A histidine between two cysteines, in the metal-binding motif typical of heavy-metal-associated (HMA) domains, marked the site on this target, an HMA domain-containing protein. The binder was an antibody Fv. All structures and binding outcomes here came from computation, and none was measured.

Target: MSVSTYTVTGMTCGHCVSSVKEEVGEVPGVTGVDVDLQSGRVDVSGDPLDDAAIRAAIAEAGYEVAG

Starting Fv: VH: EVQLQQSGVELVRAGSSVKMSCKASGYTFTHSFMNWVKQRPGQGLEWIGYNRGRSGSTTYNEKFKGKTTLTVDKSSNTAYMQLRSLTSEDSAVYFCARHDTGEEVGQKYYWGQGTTLTVSS VL: DIQMTQIPSSLSASLGDRVSISCRASQDIDRSLNWYQQKPDGTIKLLIYFASTLDSGVPSRFSGSGSGTDYSLTISNLEQEDIATYFCQQDSTDFWTFGGGTKLEIK

The predicted pose of the binder on its target:
């Protein structure tokens, strides 16, 4: 079990958070997604965690990963 | 530009069910949420729930769970709300409201014209 | 559940006036607040989202401000067409919660 943390820009609402949770939660290996709307922090739990797939899922939800 | 066209006025008997529609014109968007809102005469606005455009999954205000069923037909770009076991408390105007979101889109909120439901005894 | 308290419930003003409507949330909603106009015929339109961003095509005499729990809508240079009921709405969560509305009349 590991946790990867991402900073996501462009989320301004609860529906924004729900979209990110749904897309990232569909990535194989992911068992949890925690999103903090105010900071844009997205914590992804799972094993294995595929960084490229997670980043692609965030983009599919319509947002960007900073850094 | 998205426009929402709701089905016409409904006059129905208490105890029956009704299904109203909300058809979106314009583009289909995977990051959309179709919300439904109730407004009784002289009262404010009350959120019922939504279908998510991508998955069709539904979230309800607990107050309306059991009273309503929200569905979408992606092929016709149409959302539906069914109300069951109608009482006079269900007489209201019902709006659909589509929320499109995402960094490139920003925040877009589109409202239908409302469907008036009158429940008679 | 996030409660939205909107004041005043009604407002009477003259053409050309500047008016403000207040909306308070029961918790920090981080500027996830919209303002809507409901015309007398019942149609609803978005005016402002994310506290202060004017929706496309909305006249610049409408403005929004606020953060945290306290928000306001200001209408400058009132026109006859501004006769409507105004609602605030939070969407910081999956649930939408609306203020009780402000009925604006031009005397």
């Amino acid at each position: 079990m590991s946790v990867s943390t991402y900073t996501v820009t462009g989320m301004t609402c609860g529906h924004c958070v729900s979209s990110v949770k749904e897309e990232v939660g569909e990535v194989p290996g992911v068992t949890g997604v925690d999103v903090d709307l105010q900071s844009g922090r997205v914590d992804v739990s799972g094993d294995p965690l595929d960084d490229a797939a997670i980043r692609a899922a965030i983009a599919e939800a319509g947002y960007e990963v900073a850094g | 530009e998205v426009q929402l066209q709701q089905s016409g006025v409904e006059l129905v008997r208490a105890g029956s069910s009704v299904k109203m529609s909300c058809k979106a014109s314009g583009y289909t968007f995977t990051h959309s949420f179709m919300n439904w809102v109730k407004q009784r005469p002289g009262q404010g606005l009350e959120w019922i729930g939504y279908n998510r455009g991508r998955s069709g999954s539904t979230t309800y205000n607990e107050k309306f769970k059991g009273k309503t069923t929200l569905t979408v037909d992606k092929s016709s770009n149409t959302a539906y709300m069914q109300l069951r076991s109608l009482t006079s408390e269900d007489s209201a105007v019902y709006f659909c409201a589509r929320h499109d979101t995402g960094e490139e889109v920003g925040q877009k909120y589109y409202w239908g014209q409302g469907t008036t439901l009158t429940v008679s005894s | 559940d996030i409660q939205m308290t909107q004041i005043p419930s009604s407002l009477s003003a003259s053409l050309g006036d500047r008016v403000s409507i207040s909306c308070r949330a029961s918790q920090d909603i981080d500027r996830s607040l919209n303002w809507y106009q409901q015309k007398p015929d019942g149609t609803i339109k978005l005016l402002i989202y994310f506290a202060s961003t004017l929706d496309s095509g909305v006249p610049s005499r409408f403005s929004g401000s606020g953060s945290g729990t306290d928000y306001s809508l200001t209408i400058s240079n009132l026109e006859q067409e501004d006769i409507a009921t105004y609602f605030c709405q939070q969407d910081s969560t999956d649930f939408w919660t609306f203020g009780g509305g402000t009925k604006l009349e031009i005397k």

Binder residues carry a VH or VL label and are numbered sequentially along each chain; unlabelled residues are the target's. Each mutant was made from, and compared with, the best design so far, called the parent.

## VH 107, VL 91 and VL 94

VH Gln107Ile with VL Asp91Trp and VL Asp94Thr ranked far worse. In the parent, VH Gln107 hydrogen-bonded to Thr12, VL Asp94 to Ser18, and the VL Asp91 backbone to that of Gly14. The mutant could not be docked reliably, leaving the responsible change unknown.

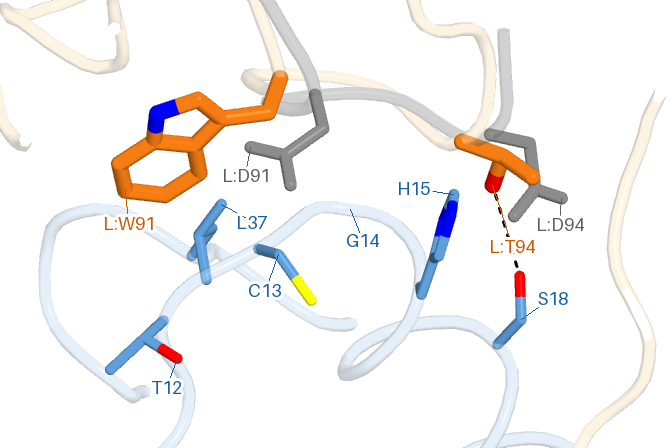
VL Asp91Trp and VL Asp94Thr near Gly14, His15 and Ser18, with old side chains gray, new ones orange and target residues blue. These views use one predicted model apiece and draw its polar contacts as dashes; a bond that most other predictions lack is treated as absent in the text.

## VL 32 and VL 92

VL Ser32Thr with VL Ser92Asp left the ranking about level, and the parent stayed. Hydrogen bonds from VL Ser32 to the Thr12 backbone and from VH Arg52 to Ser19 disappeared, apparently at little net cost. Either residue at VL 92 only grazed the target.

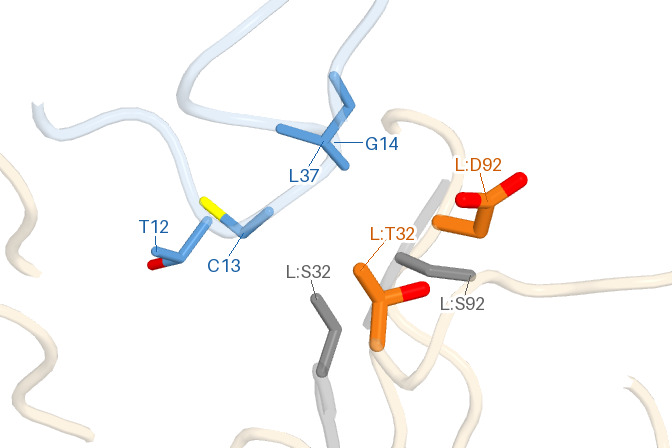
VL Ser32Thr and VL Ser92Asp near Thr12, Gly14 and Leu37.

## VH 52

VH Arg52Tyr ranked better and became the parent. This CDR-H2 arginine had formed a salt bridge with Glu22 and a hydrogen bond to Ser19. Tyrosine still lay against both and reached Glu23, adding packing and a hydrogen bond. VH Ser57 gained a bond to Glu22, and VH Phe33 met Ser19. A polar-tipped ring seemed to suit this helix face better than a flexible cation.

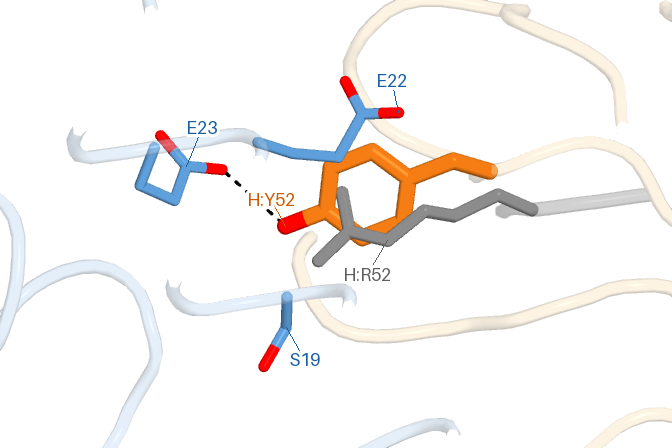
VH Arg52Tyr with Ser19, Glu22 and Glu23.

## VH 101, VL 92 and VL 94

Combining VH Thr101Glu, VL Ser92Asp and VL Asp94Gly made the modelled interaction far weaker, with no dependable pose. VH Thr101 had rested against Cys16, where a charge may fit poorly, and glycine could not supply the VL Asp94 side-chain bond to Ser18. VL Ser92Asp, tolerated earlier, was the least likely cause.

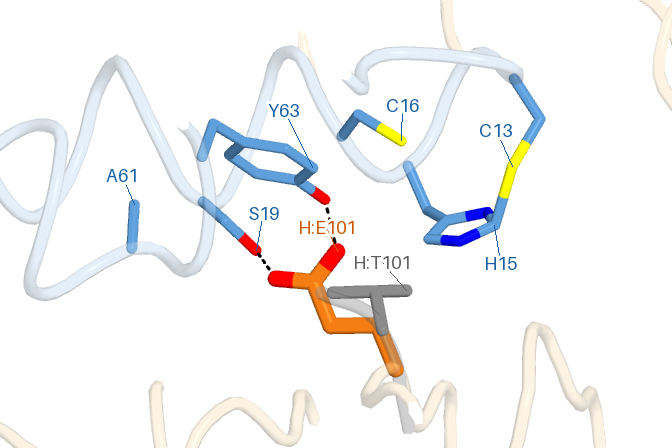
VH Thr101Glu near His15, Cys16 and Tyr63.

## VH 35 and VH 52

The mutant carrying VH Asn35Gln and VH Tyr52His ranked far worse. Glutamine gained a hydrogen bond to His15 and histidine one to Glu22, but the tyrosine's packing and Glu23 bond vanished. VH Ser55 and VH Ser57 also released Glu22, and VH Phe33 left Ser19. These losses probably outweighed the new bonds.

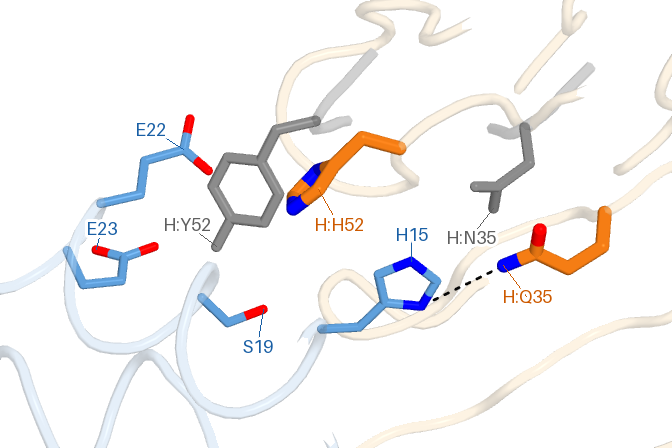
VH Tyr52His and VH Asn35Gln with His15, Ser19, Glu22 and Glu23.

## VH 103 and VL 92

VH Glu103Leu with VL Ser92Ala strengthened the modelled interaction, and both were carried forward. The CDR-H3 glutamate had sat near the like-charged Glu64. Leucine kept the Gly10 contact and the backbone bond to Gly62 while packing against Tyr63 and Glu64, and VH His99 gained contact with Cys13. VL 92 remained peripheral. Trading repulsion for packing was a plausible reason, although neither change was tested alone.

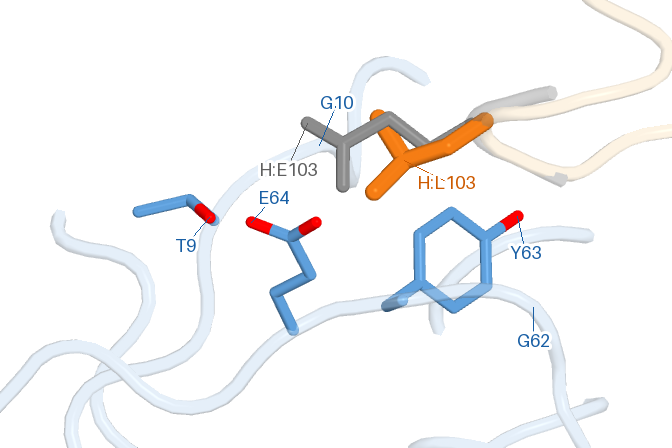
VH Glu103Leu with Gly10, Gly62, Tyr63 and Glu64.

## VH 31

VH His31Asn ranked about the same and was not adopted here. Asparagine preserved the hydrogen bond to the Glu60 backbone but dropped the histidine's other contacts with that residue, suggesting that those contributed little.

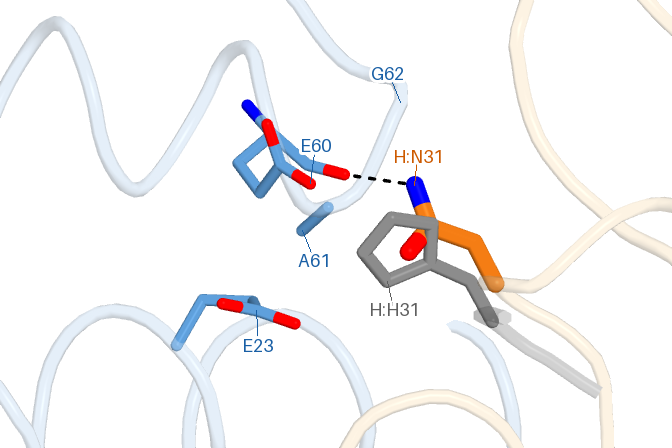
VH His31Asn near Glu60 and Ala61.

## VH 102

With VH Gly102Ala the modelled interaction was essentially unchanged, so glycine stayed. A backbone hydrogen bond to Tyr63 gave way to packing on Gly62, while VH Thr101 picked up His15. The exchange appeared roughly even.

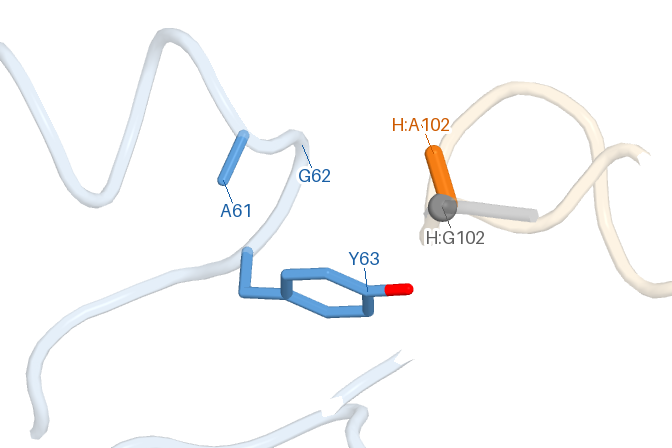
VH Gly102Ala beside Gly62 and Tyr63.

## VH 101 and VL 91

VH Thr101Val and VL Asp91Ser together ranked better, giving a new parent. Valine, shaped like threonine but nonpolar, gave up a hydrogen bond to Tyr63 and packed against His15 as well as Cys16. Serine retained the backbone bond to Gly14 while removing a charge. VH Gln107 gained contact with Cys13, and VH His31 traded one Glu60 bond for packing on Ala61. Either change could have improved the fit around the cysteines.

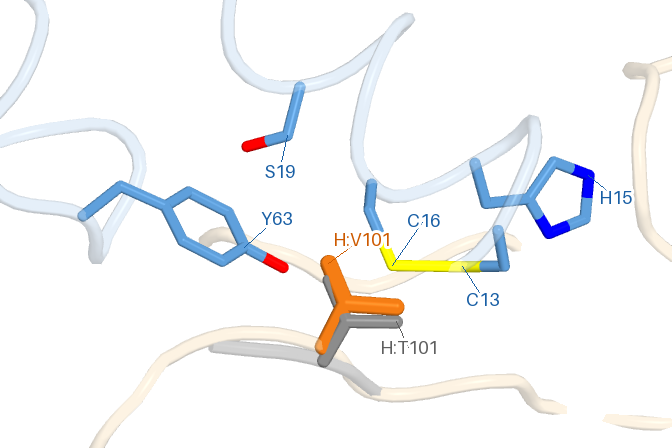
VH Thr101Val with His15, Cys16 and Tyr63.

## VH 54 and VH 107

The modelled interaction became far weaker with VH Arg54Glu and VH Gln107Val. Arginine had formed salt bridges with Glu23 and Glu26, which would be expected to repel glutamate. Glutamine had engaged Thr12 and Cys13. Neither replacement held a stable contact, and VH His99 and VH Val101 lost their packing on the cysteines.

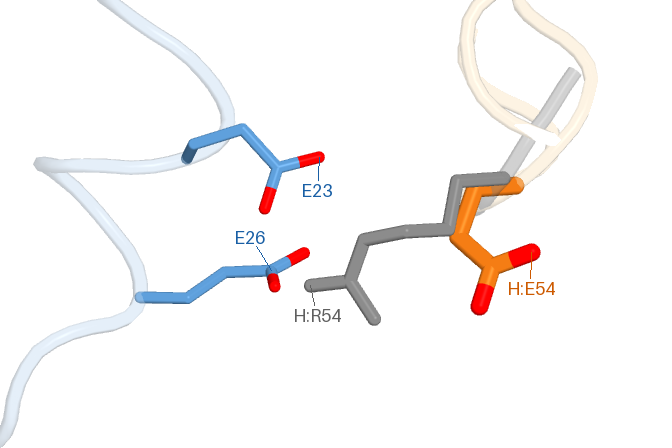
VH Arg54Glu near Glu23 and Glu26.

## VH 33 and VL 91

VH Phe33Tyr paired with VL Ser91Trp ranked far worse and yielded no trustworthy complex. The phenylalanine had lain against His15, Ser18 and Ser19, perhaps leaving no room for a hydroxyl. Tryptophan at VL 91 had now appeared in two poorly docking mutants, hinting at crowding near Gly14, though it was never tried alone.

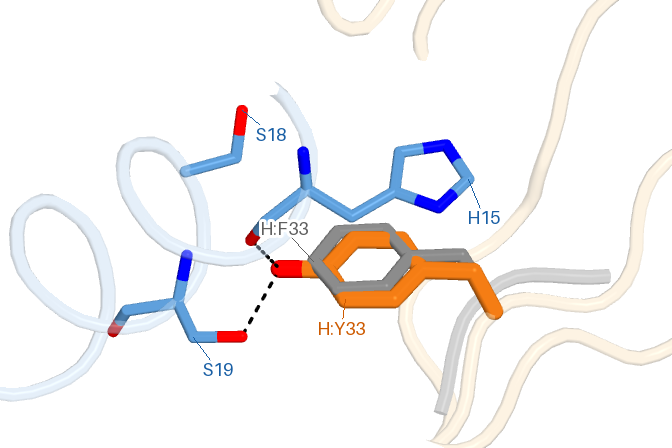
VH Phe33Tyr near His15, Ser18 and Ser19.

## VH 107

On its own, VH Gln107Ser ranked worse. The Thr12 hydrogen bond and Cys13 packing were lost, as was the VH His99 contact with Cys13. Serine was polar but presumably too short to reach.

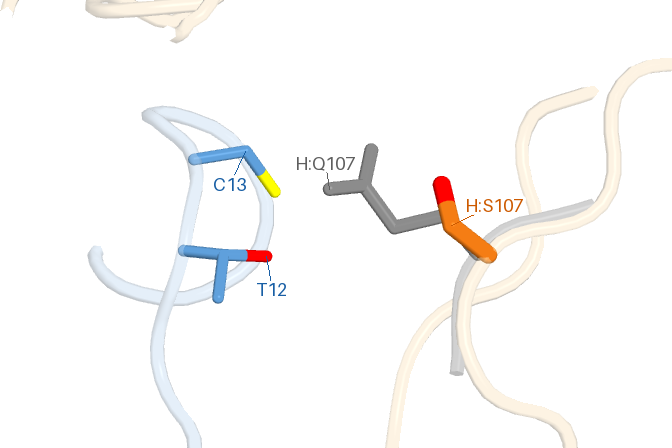
VH Gln107Ser near Thr12 and Cys13.

## VH 52, VH 102 and VL 96

A mutant with VH Tyr52Lys, VH Gly102Ile and VL Trp96Val ranked far worse. It removed the rings lying against Ser19 and Glu22 (VH 52) and His15 (VL 96), and added bulk where the glycine backbone had bonded to Tyr63. Without a credible pose, these effects could not be separated.

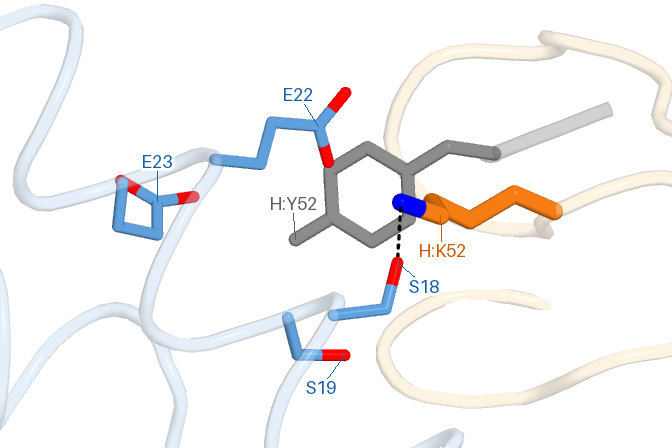
VH Tyr52Lys near Ser19, Glu22 and Glu23.

## VH 54

VH Arg54Lys weakened the modelled interaction. Lysine kept the packing and salt bridge with Glu23 but paired with Glu60 in place of Glu26. Charge alone seemed insufficient; arginine's broad guanidinium group probably spanned Glu23 and Glu26 better.

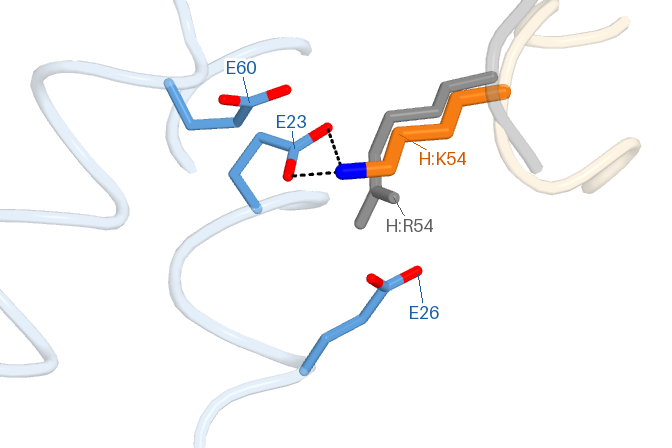
VH Arg54Lys with Glu23, Glu26 and Glu60.

## VH 52 and VH 101

Restoring two starting residues, through VH Tyr52Arg and VH Val101Thr, produced a mutant that ranked far worse. The Glu22 salt bridge and Tyr63 hydrogen bond returned, but these positions lost the Glu23 bond and packing on Ser19 and His15. VH Phe33 and VH Gln107 also shed packing contacts. Close fit appeared to matter more than the recovered polar pairings.

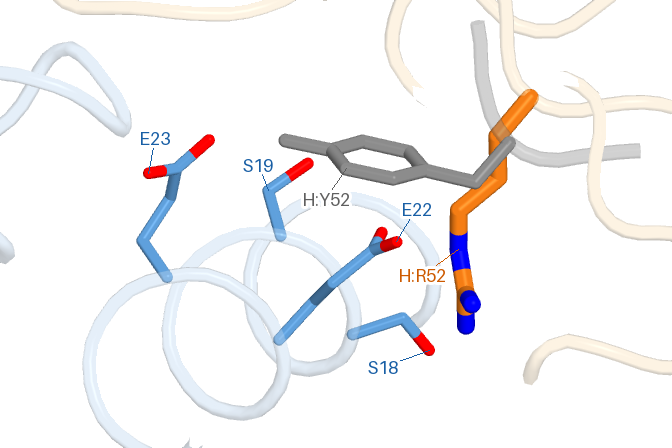
VH Tyr52Arg with Ser19, Glu22 and Glu23.

## VH 30, VH 31 and VH 107

VH Thr30Lys, VH His31Asn and VH Gln107Glu jointly ranked better and were kept. Where threonine had made no lasting contact, the CDR-H1 lysine packed against Glu60 and formed a salt bridge. Asparagine retained the Glu60 backbone bond and Ala61 contact, left Gly62 and added a bond to Ser19. Glutamate, matching glutamine in length, preserved the Thr12 and Cys13 contacts. The salt bridge was an attractive explanation, but no mutant isolated it.

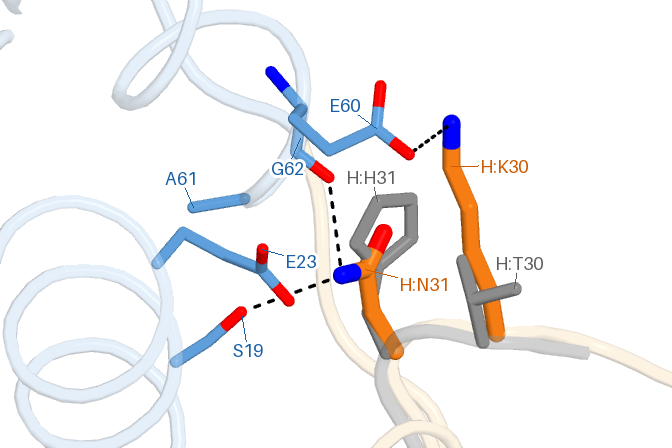
VH His31Asn and VH Thr30Lys with Ser19, Glu60 and Ala61.

## The resulting design

This last mutant was the best overall and ranked far better than the start, with a confidently predicted interface. It carried Thr30Lys, His31Asn, Arg52Tyr, Thr101Val, Glu103Leu and Gln107Glu in VH, and Asp91Ser and Ser92Ala in VL.

Final Fv: VH: EVQLQQSGVELVRAGSSVKMSCKASGYTFKNSFMNWVKQRPGQGLEWIGYNYGRSGSTTYNEKFKGKTTLTVDKSSNTAYMQLRSLTSEDSAVYFCARHDVGLEVGEKYYWGQGTTLTVSS VL: DIQMTQIPSSLSASLGDRVSISCRASQDIDRSLNWYQQKPDGTIKLLIYFASTLDSGVPSRFSGSGSGTDYSLTISNLEQEDIATYFCQQSATDFWTFGGGTKLEIK

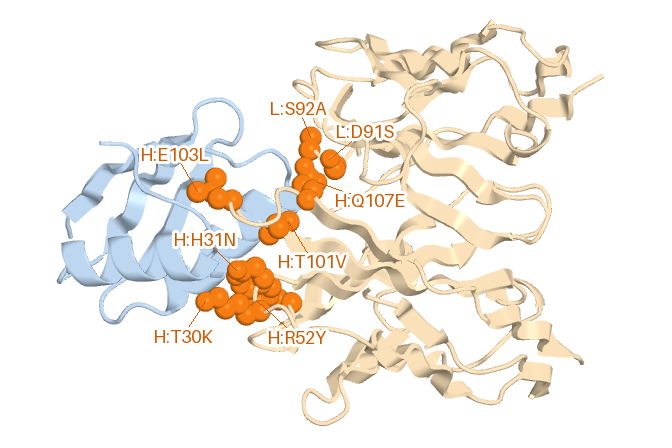
The final complex, with the target pale blue, the binder pale orange and side chains that differ from the start as orange spheres.

## What the predictions favored

The best models surrounded His15 with rings (VH Phe33, VH Tyr50, VH His99 and VL Trp96) and placed a small nonpolar valine at VH 101 against Cys16. Along the acidic helix, the predictions favored tyrosine at VH 52 and arginine at VH 54, with VH Ser55 and VH Ser57 bonding to Glu22. Reaching Thr12 seemed to need a long polar side chain at VH 107. Leucine at VH 103 beside Tyr63, lysine at VH 30 beside Glu60 and serine at VL 91 each belonged to a favored combination.

The clearest changes to avoid were shortening VH 107 and replacing VH Arg54, even with lysine. Evidence from combined changes also argued against acids at VH 54, VH 101 or VH 103, tryptophan at VL 91, and giving up the VH 52 tyrosine or the rings around His15.